# Designing a minibinder for the transcription repressor NadR

The target was the transcription repressor NadR from a Clostridiaceae bacterium.

Target sequence: MDNGSRRIKIMEILRNRIEPISGSDLARELGVSRQVIVQDIAFLRASGESVLSTGKGYLPGELSQDGFSRVVFVRHRADEIRDELYTIVDFGGRIQDVFVIHPVYGKISAELSVRNRKDADCFLRDIHNKKTKPLLELTGAVHAHTITAESQESLDAIVEALKDRGYLSE

Starting binder sequence: QEEIEELLELAKKFADLFLSGDESQFKERYEVFQEFRRRVTGEEPDPIPYDELSDEEYEENDQRAQLFAVIALLFIESLEEEEQ

Here is the predicted structure of the unmutated complex.
């Protein structure tokens, strides 16, 4: 596998995963040394690709390179969360986070990394109330998402879809 | 009503501990987080004692704590809107 083909394959591997992959695992998959992987990552970054290094390995950093981003502020009932998430991903969006801006507590955010319906379903299982507690199902407060997409047109379509469903705050 | 007030108190306590960053409070933060999570999800797992957590278990719980801190703020905010 030549250097160009290997570098393309690295980005494919990174983009098709939801968790980091170590340099050692990449080296094993591609039949090269760990040092070759380090050099390939350096080349990819110099070529304009966004690759994040974490303590657990490499991830694509698509937020700042080839995508467009927008913050949307939403309000909806708890039973509308699935439709909200599905709407965003079905129109080509990726949900990077959820955050709240509170006058006393400031901004608190959590990473979501929801790219498709499967990710949305996993997220929903994490917060599912198996024995309904009426309190947490009463109202949706205003919260925000950072959304990315391949184009500004996709972001506009997502915002319109959220508006049509009544999920946009204000 | 009484359950609502208890959960609000718990959500505020969790938010304060989450934002503190004071290492002397990390055990309390973990214990309050686990109680808040239980009240939100209705799950009743046996939590691993704080002193027995592995490094991986710490990281997993910290990631979940971020999400539940957001949930705590949403809960606090929703009650503030009802009072108006």
């Amino acid at each position: 596998m030549d250097n160009g083909s290997r570098r393309i394959k690295i980005m494919e591997i990174l983009r098709n995963r939801i968790e980091p992959i170590s340099g050692s695992d990449l080296a094993r998959e591609l039949g090269v040394s760990r040092q070759v992987i380090v050099q390939d990552i350096a080349f990819l970054r110099a070529s304009g690709e966004s690759v994040l290094s974490t303590g657990k390995g490499y991830l694509p950093g698509e937020l700042s390179q080839d995508g467009f981003s927008r913050v949307v502020f939403v309000r909806h009932r708890a039973d509308e969360i699935r439709d909200e998430l599905y709407t965003i991903v079905d129109f080509g969006g990726r949900i990077q986070d959820v955050f709240v801006i509170h006058p006393v507590y400031g901004k608190i955010s959590a990473e979501l990394s929801v790219r498709n319906r499967k990710d949305a379903d996993c997220f929903l299982r994490d917060i599912h109330n198996k024995k309904t507690k009426p309190l947490l199902e009463l109202t949706g407060a205003v919260h925000a998402h950072t959304i990315t997409a391949e184009s500004q047109e996709s972001l506009d379509a997502i915002v319109e879809a959220l508006k049509d469903r009544g999920y946009l705050s204000e | 009503q009484e359950e609502i007030e208890e959960l609000l108190e718990l959500a505020k306590k969790f938010a304060d501990l989450f934002l503190s960053g004071d290492e002397s409070q990390f055990k309390e933060r973990y214990e309050v987080f686990q109680e808040f999570r239980r009240r939100v999800t209705g799950e009743e797992p046996d939590p691993i004692p704080y002193d027995e957590l592995s490094d991986e278990e710490y990281e997993e719980n910290d990631q979940r704590a971020q999400l539940f801190a957001v949930i705590a703020l949403l809960f606090i905010e929703s009650l503030e809107e009802e009072e108006q």

All structures and binding outcomes described here came from computer prediction rather than experiment.

## The nonpolar face around the target's Tyr105 and Ile127

The first round tried Leu67Met + Ile76Lys in the binder's third helix. Leu67 had rested against the target's Ala110, Phe123 and Ile127, and Ile76 against its Tyr105. The variant was predicted to bind far less tightly than the starting design, which remained the working design. No reliable bound arrangement emerged. A more flexible side chain at 67 or a charge at 76 may have disturbed these nonpolar contacts.

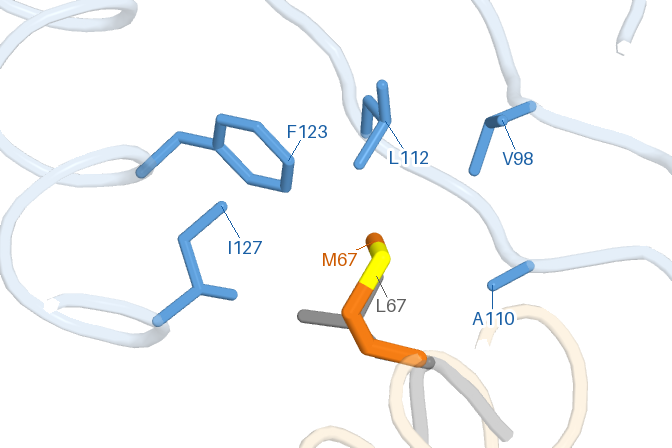
Leu67Met overlaid on the earlier pose near the target's Ala110, Phe123 and Ile127, with the old side chain gray, the new one orange and target residues blue. Throughout, dashed lines are the polar contacts of just the one model drawn; the description keeps to bonds found in a majority of the models.

Next came Phe18Met + Val40Lys. Phe18, in the first helix, had touched the target's Ile108, while the backbone of Val40, in the second, hydrogen-bonded to its Asn129. As a variant of the working design, this was a much weaker predicted binder and was dropped. Its placement was too uncertain to read contacts from, so either substitution could have been responsible.

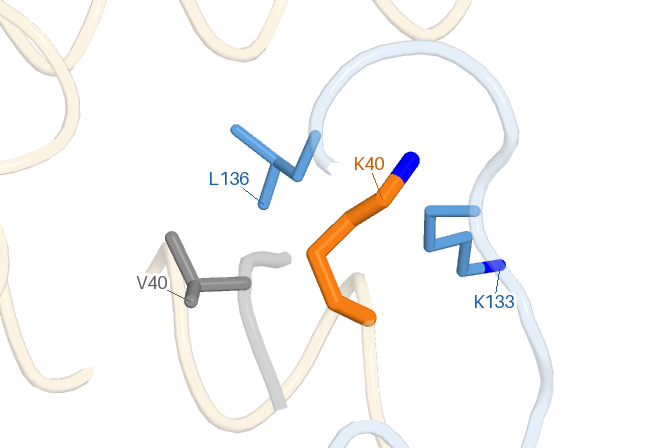
Val40Lys overlaid on the earlier pose near the target's Lys133 and Leu136.

## The polar and charged margins

Asn61Tyr + Arg64Lys changed two third-helix residues that had no consistent contact with the target. The predicted effect was stronger binding, and the variant became the working design. Tyr61 still made no lasting contact, but Lys64 formed a salt bridge with the target's Asp126. That pairing plausibly helped, although neither substitution was tested alone.

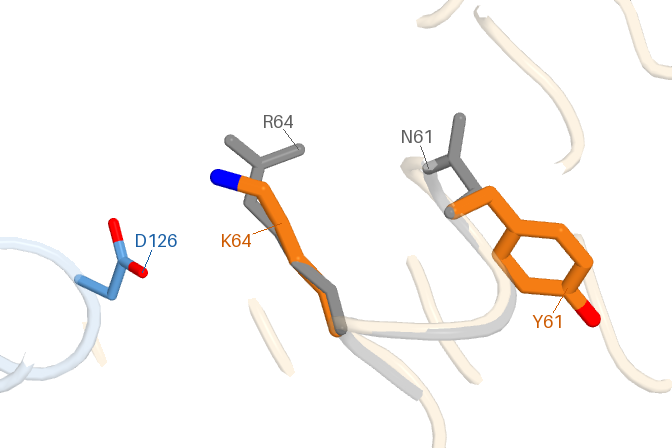
Asn61Tyr + Arg64Lys near the target's Asp126, with the old binder overlaid on the new pose.

In Glu23Leu + Glu81Trp, second-helix Glu23 had touched the target's Val36, and third-helix Glu81 had formed a salt bridge with its Arg75. The takeaway from the prediction was that binding deteriorated sharply, so the pair was discarded. Leu23 reached the target's Val36 and Gln39, while Trp81 lay against Arg75 without being able to offset its charge. The binder also lost its hydrogen bond to Asn129 and its contact with Arg34, suggesting a wider disturbance.

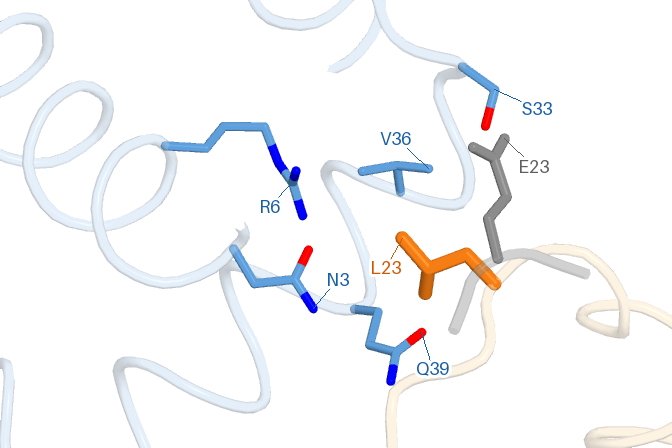
Glu23Leu near the target's Val36 and Gln39.

The following round tested Lys12Glu + Tyr58Lys. First-helix Lys12 had only grazed the target's Tyr105, whereas the binder's Tyr58, in the third helix, had leaned on the target's Gln35 and Val38. The pair was expected to lower affinity greatly and was not kept. The model could not place this variant reliably. Losing the aromatic ring over Val38 was one possible cause, and the charge reversal at 12 another.

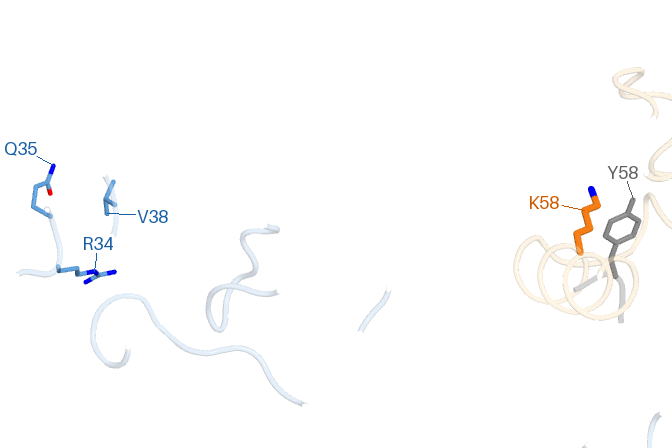
The binder's Tyr58Lys near the target's Arg34, Gln35 and Val38.

Phe26Leu + Glu59Tyr altered second-helix Phe26, which had covered the target's Gln35, Val36 and Gln39, and third-helix Glu59, which had brushed its Gly23, Val38 and Tyr58. The variant was predicted to bind about as well as the working design, which stayed in place. Leu26 kept only Gln39. Tyr59 met the target's Ser22, Gly57 and Tyr58 and hydrogen-bonded to the backbone of its Gly23. Gains and losses may have cancelled.

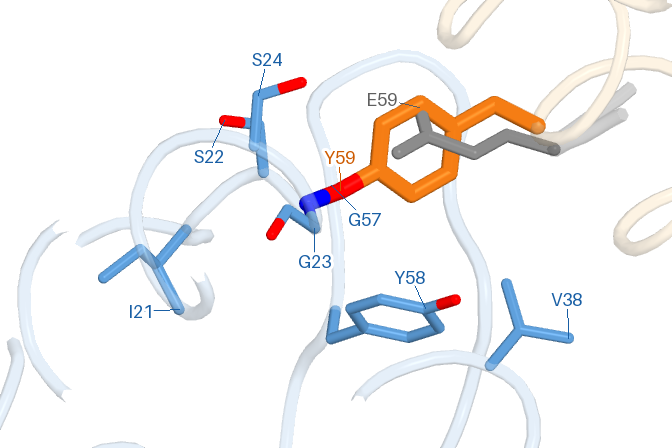
Glu59Tyr near the target's Ser22, Gly23, Gly57 and Tyr58.

## The target's strands and their flanks

Leu74Arg + Glu81Gly returned to the third helix, where Leu74 had sat against the target's Val100, Ala141 and His143, and Glu81 had paired with its Arg75. This variant was a far weaker binder in the prediction and was set aside. No dependable complex was found. A long, positive arginine may have fitted poorly at 74, while glycine removed the acid at 81 and could have loosened the helix.

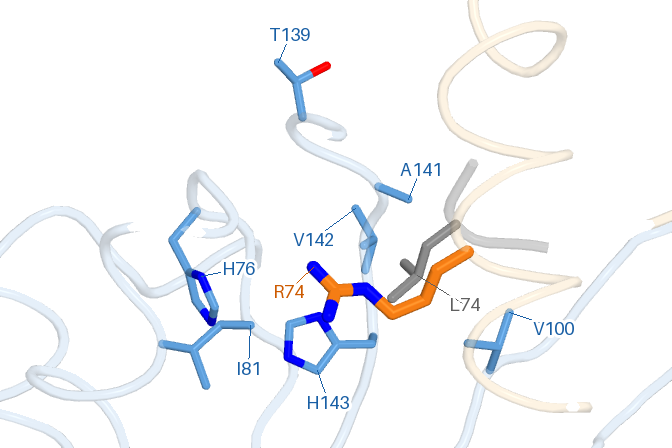
Leu74Arg near the target's Val100, Ala141 and His143.

Arg29Tyr + Val40Thr changed the second helix. Arg29 had hydrogen-bonded to the target's Gln39, and Val40 had touched its Leu135 besides bonding through the backbone to Asn129. The computed effect was weaker binding, and the working design stood. Tyr29 lay against the target's Gln35, and Thr40 only skimmed its Lys133 and Leu136. Threonine is about the size of valine but polar, so it may have suited this leucine-rich loop less well.

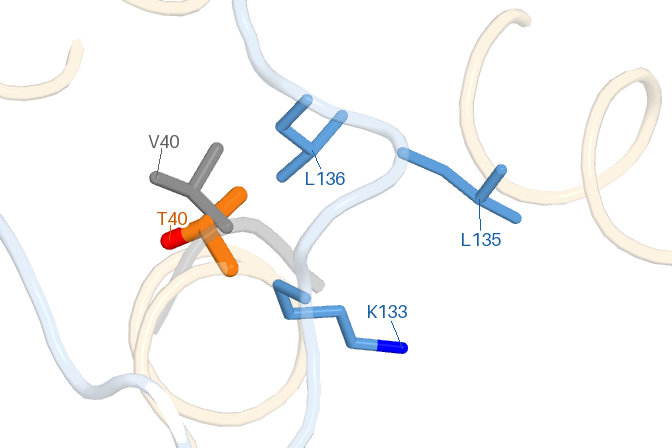
Val40Thr near the target's Lys133, Leu135 and Leu136.

With Phe18Leu + Arg29Gln, the contacts at stake were Phe18 with the target's Ile108 and Arg29 with its Gln39. The modelled result was that binding deteriorated, so neither was retained. Both new side chains lacked consistent target contacts, perhaps because they were too short. However, the Arg29 hydrogen bond had also vanished in the Phe26Leu + Glu59Tyr round without an overall cost.

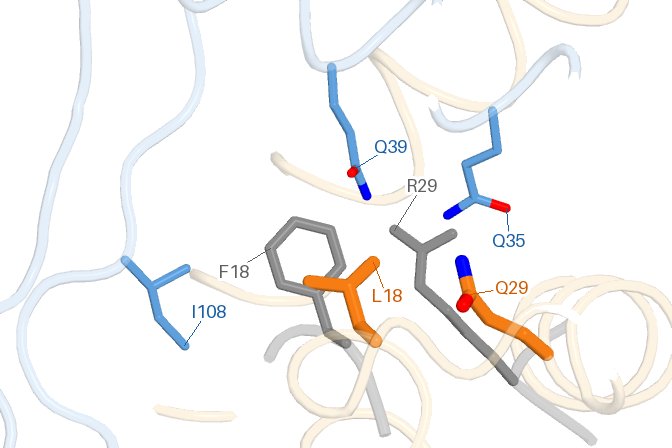
Phe18Leu + Arg29Gln near the target's Gln35, Gln39 and Ile108.

## The target's loops around Tyr105 and Leu136

Gln1Gly + Ala15Val changed the binder's first residue, which had no regular target contact, and first-helix Ala15, which had touched the target's Tyr105. The pair was expected to raise affinity and was carried forward. Gly1 stayed uninvolved, Val15 kept the Tyr105 contact, and the binder's Leu73 now reached the target's His102. Valine probably offered the tyrosine ring more nonpolar surface, though its contribution was not isolated.

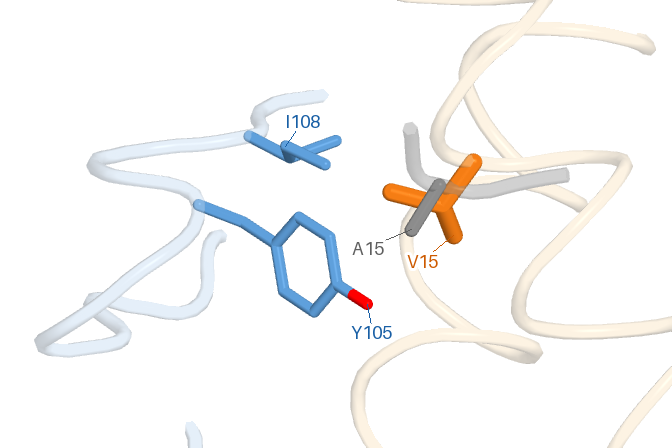
Ala15Val near the target's Tyr105 and Ile108.

Phe75Tyr + Glu77Met followed in the third helix. Phe75 had rested on the target's Leu136, and Glu77 had only lightly met its Val100, Ala141 and Val142. The variant was predicted to bind about as tightly as the working design and was not adopted. Tyr75 shifted to the target's Leu138, and Met77 settled against its Val100, His102 and Ala141. Methionine seemed suited to this largely nonpolar patch, yet the added contacts brought no net benefit.

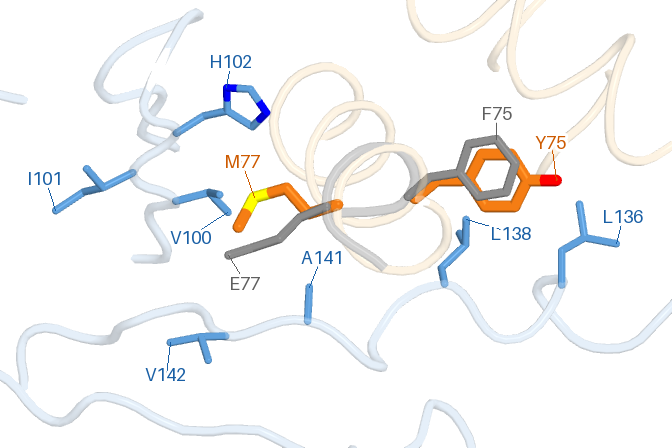
Phe75Tyr + Glu77Met near the target's Val100, His102, Leu136, Leu138 and Ala141.

Arg39Met + Phe75Tyr combined the same tyrosine, replacing the ring on the target's Leu136, with a change to second-helix Arg39, which had grazed its Leu135. This was about an equally effective binder in the model, so the working design was unchanged. Met39 brushed the target's Lys131, and Tyr75 lay on its Leu135. The loop apparently accommodated either aromatic ring. The binder's Glu81 lost its salt bridge, suggesting that this link was not indispensable.

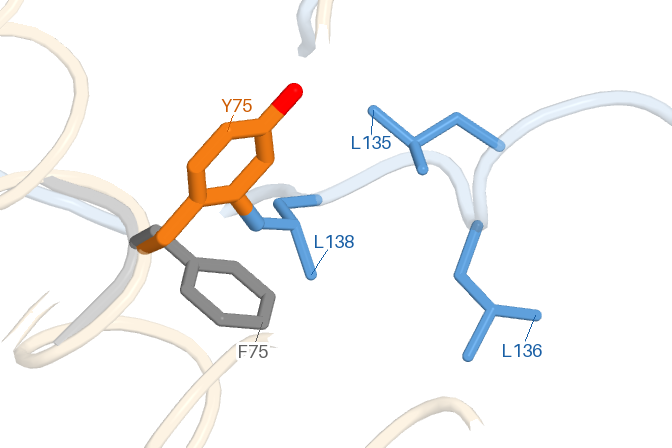
Phe75Tyr near the target's Leu135, Leu136 and Leu138.

## The strand surface around the target's Val100

Gln63Arg + Val70Phe changed two third-helix residues. Gln63 had skimmed the target's Ser53, while Val70 had nestled against its Val98, Ile108 and Ser109. The predicted effect was much weaker binding, and the pair was dropped. Arg63 gained a salt bridge with the target's Asp126, and Phe70 contacted its Val98, Phe99, Val100 and His143. The binder's Leu74, however, lost Val100 and His143, suggesting that the bulky ring had displaced it.

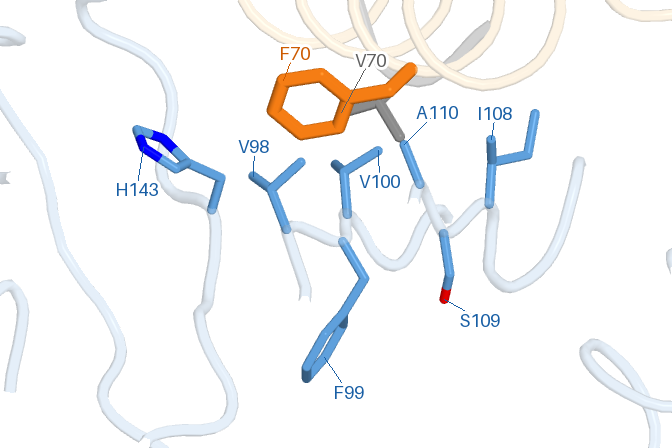
Val70Phe near the target's Val98, Phe99, Val100, Ile108 and His143.

In Phe26Tyr + Glu77Met, Phe26 had covered the target's Gln35, Val36 and Gln39, and Glu77 had sat loosely by its Val100, Ala141 and Val142. Here the predicted takeaway was that binding improved, and this became the working design. Tyr26 only brushed Gln39, while Met77 again engaged Val100, His102 and Ala141. The binder's Glu43 also gained a salt bridge with the target's Lys130. Since Met77 had brought no gain alongside Tyr75, the benefit may have depended on the combination.

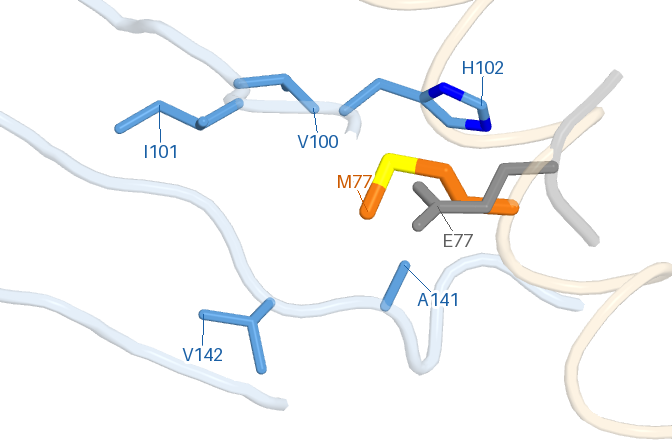
Glu77Met near the target's Val100, His102 and Ala141.

Arg39Met + Leu74Glu replaced Arg39, by then without a consistent target contact, and Leu74, which had touched the target's Val100, Ala141 and His143. The pair was expected to leave affinity roughly intact and was not carried forward. Met39 grazed the target's Leu135. Glu74 lay against His143 and hydrogen-bonded to it, perhaps compensating for the lost nonpolar contacts.

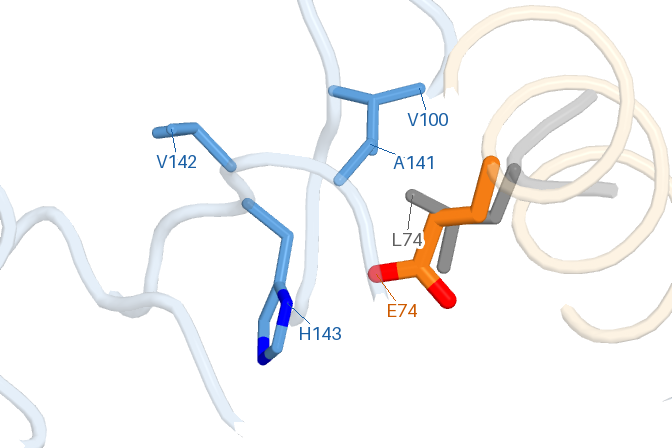
Leu74Glu near the target's Val100, Ala141 and His143.

## The whole interface

The best design carried Gln1Gly + Ala15Val + Phe26Tyr + Asn61Tyr + Arg64Lys + Glu77Met. It was predicted to bind far better than the starting design, with a confidently modelled interface.

Final binder sequence: GEEIEELLELAKKFVDLFLSGDESQYKERYEVFQEFRRRVTGEEPDPIPYDELSDEEYEEYDQKAQLFAVIALLFIMSLEEEEQ

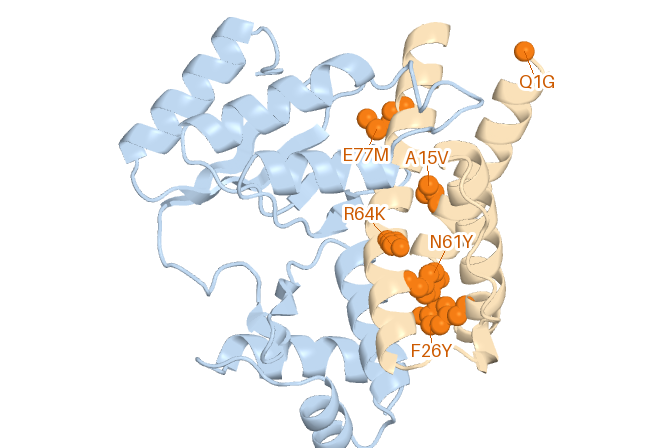
The final complex, with the target pale blue, the binder pale orange and side chains that differ from the start as orange spheres.

The predictions favored a mostly nonpolar third helix lying across the target's strands. The binder's Leu67 and Ile71 met the target's Ile127, compact Val70 fitted against its Val98 and Ile108, and Leu73, Leu74 and Met77 surrounded its Val100. The binder's Val15, Leu19 and Ile76 covered the target's Tyr105. Position 75 accepted either phenylalanine or tyrosine, and position 74 tolerated a glutamate able to bond with His143.

Around this core, the predictions favored complementary charges: the binder's Glu43, Asp55 and Glu81 paired with the target's Lys130, Arg34 and Arg75, respectively. The Lys64 bridge to Asp126 accompanied an early gain but was not among the final design's main contacts.

The predictions argued against a bulky ring at binder position 70, positive side chains at 58, 74 or 76, polar ones at 40, and replacing Phe18 or Glu81. Because every substitution was tested with a partner, each of these cautions rested on paired changes.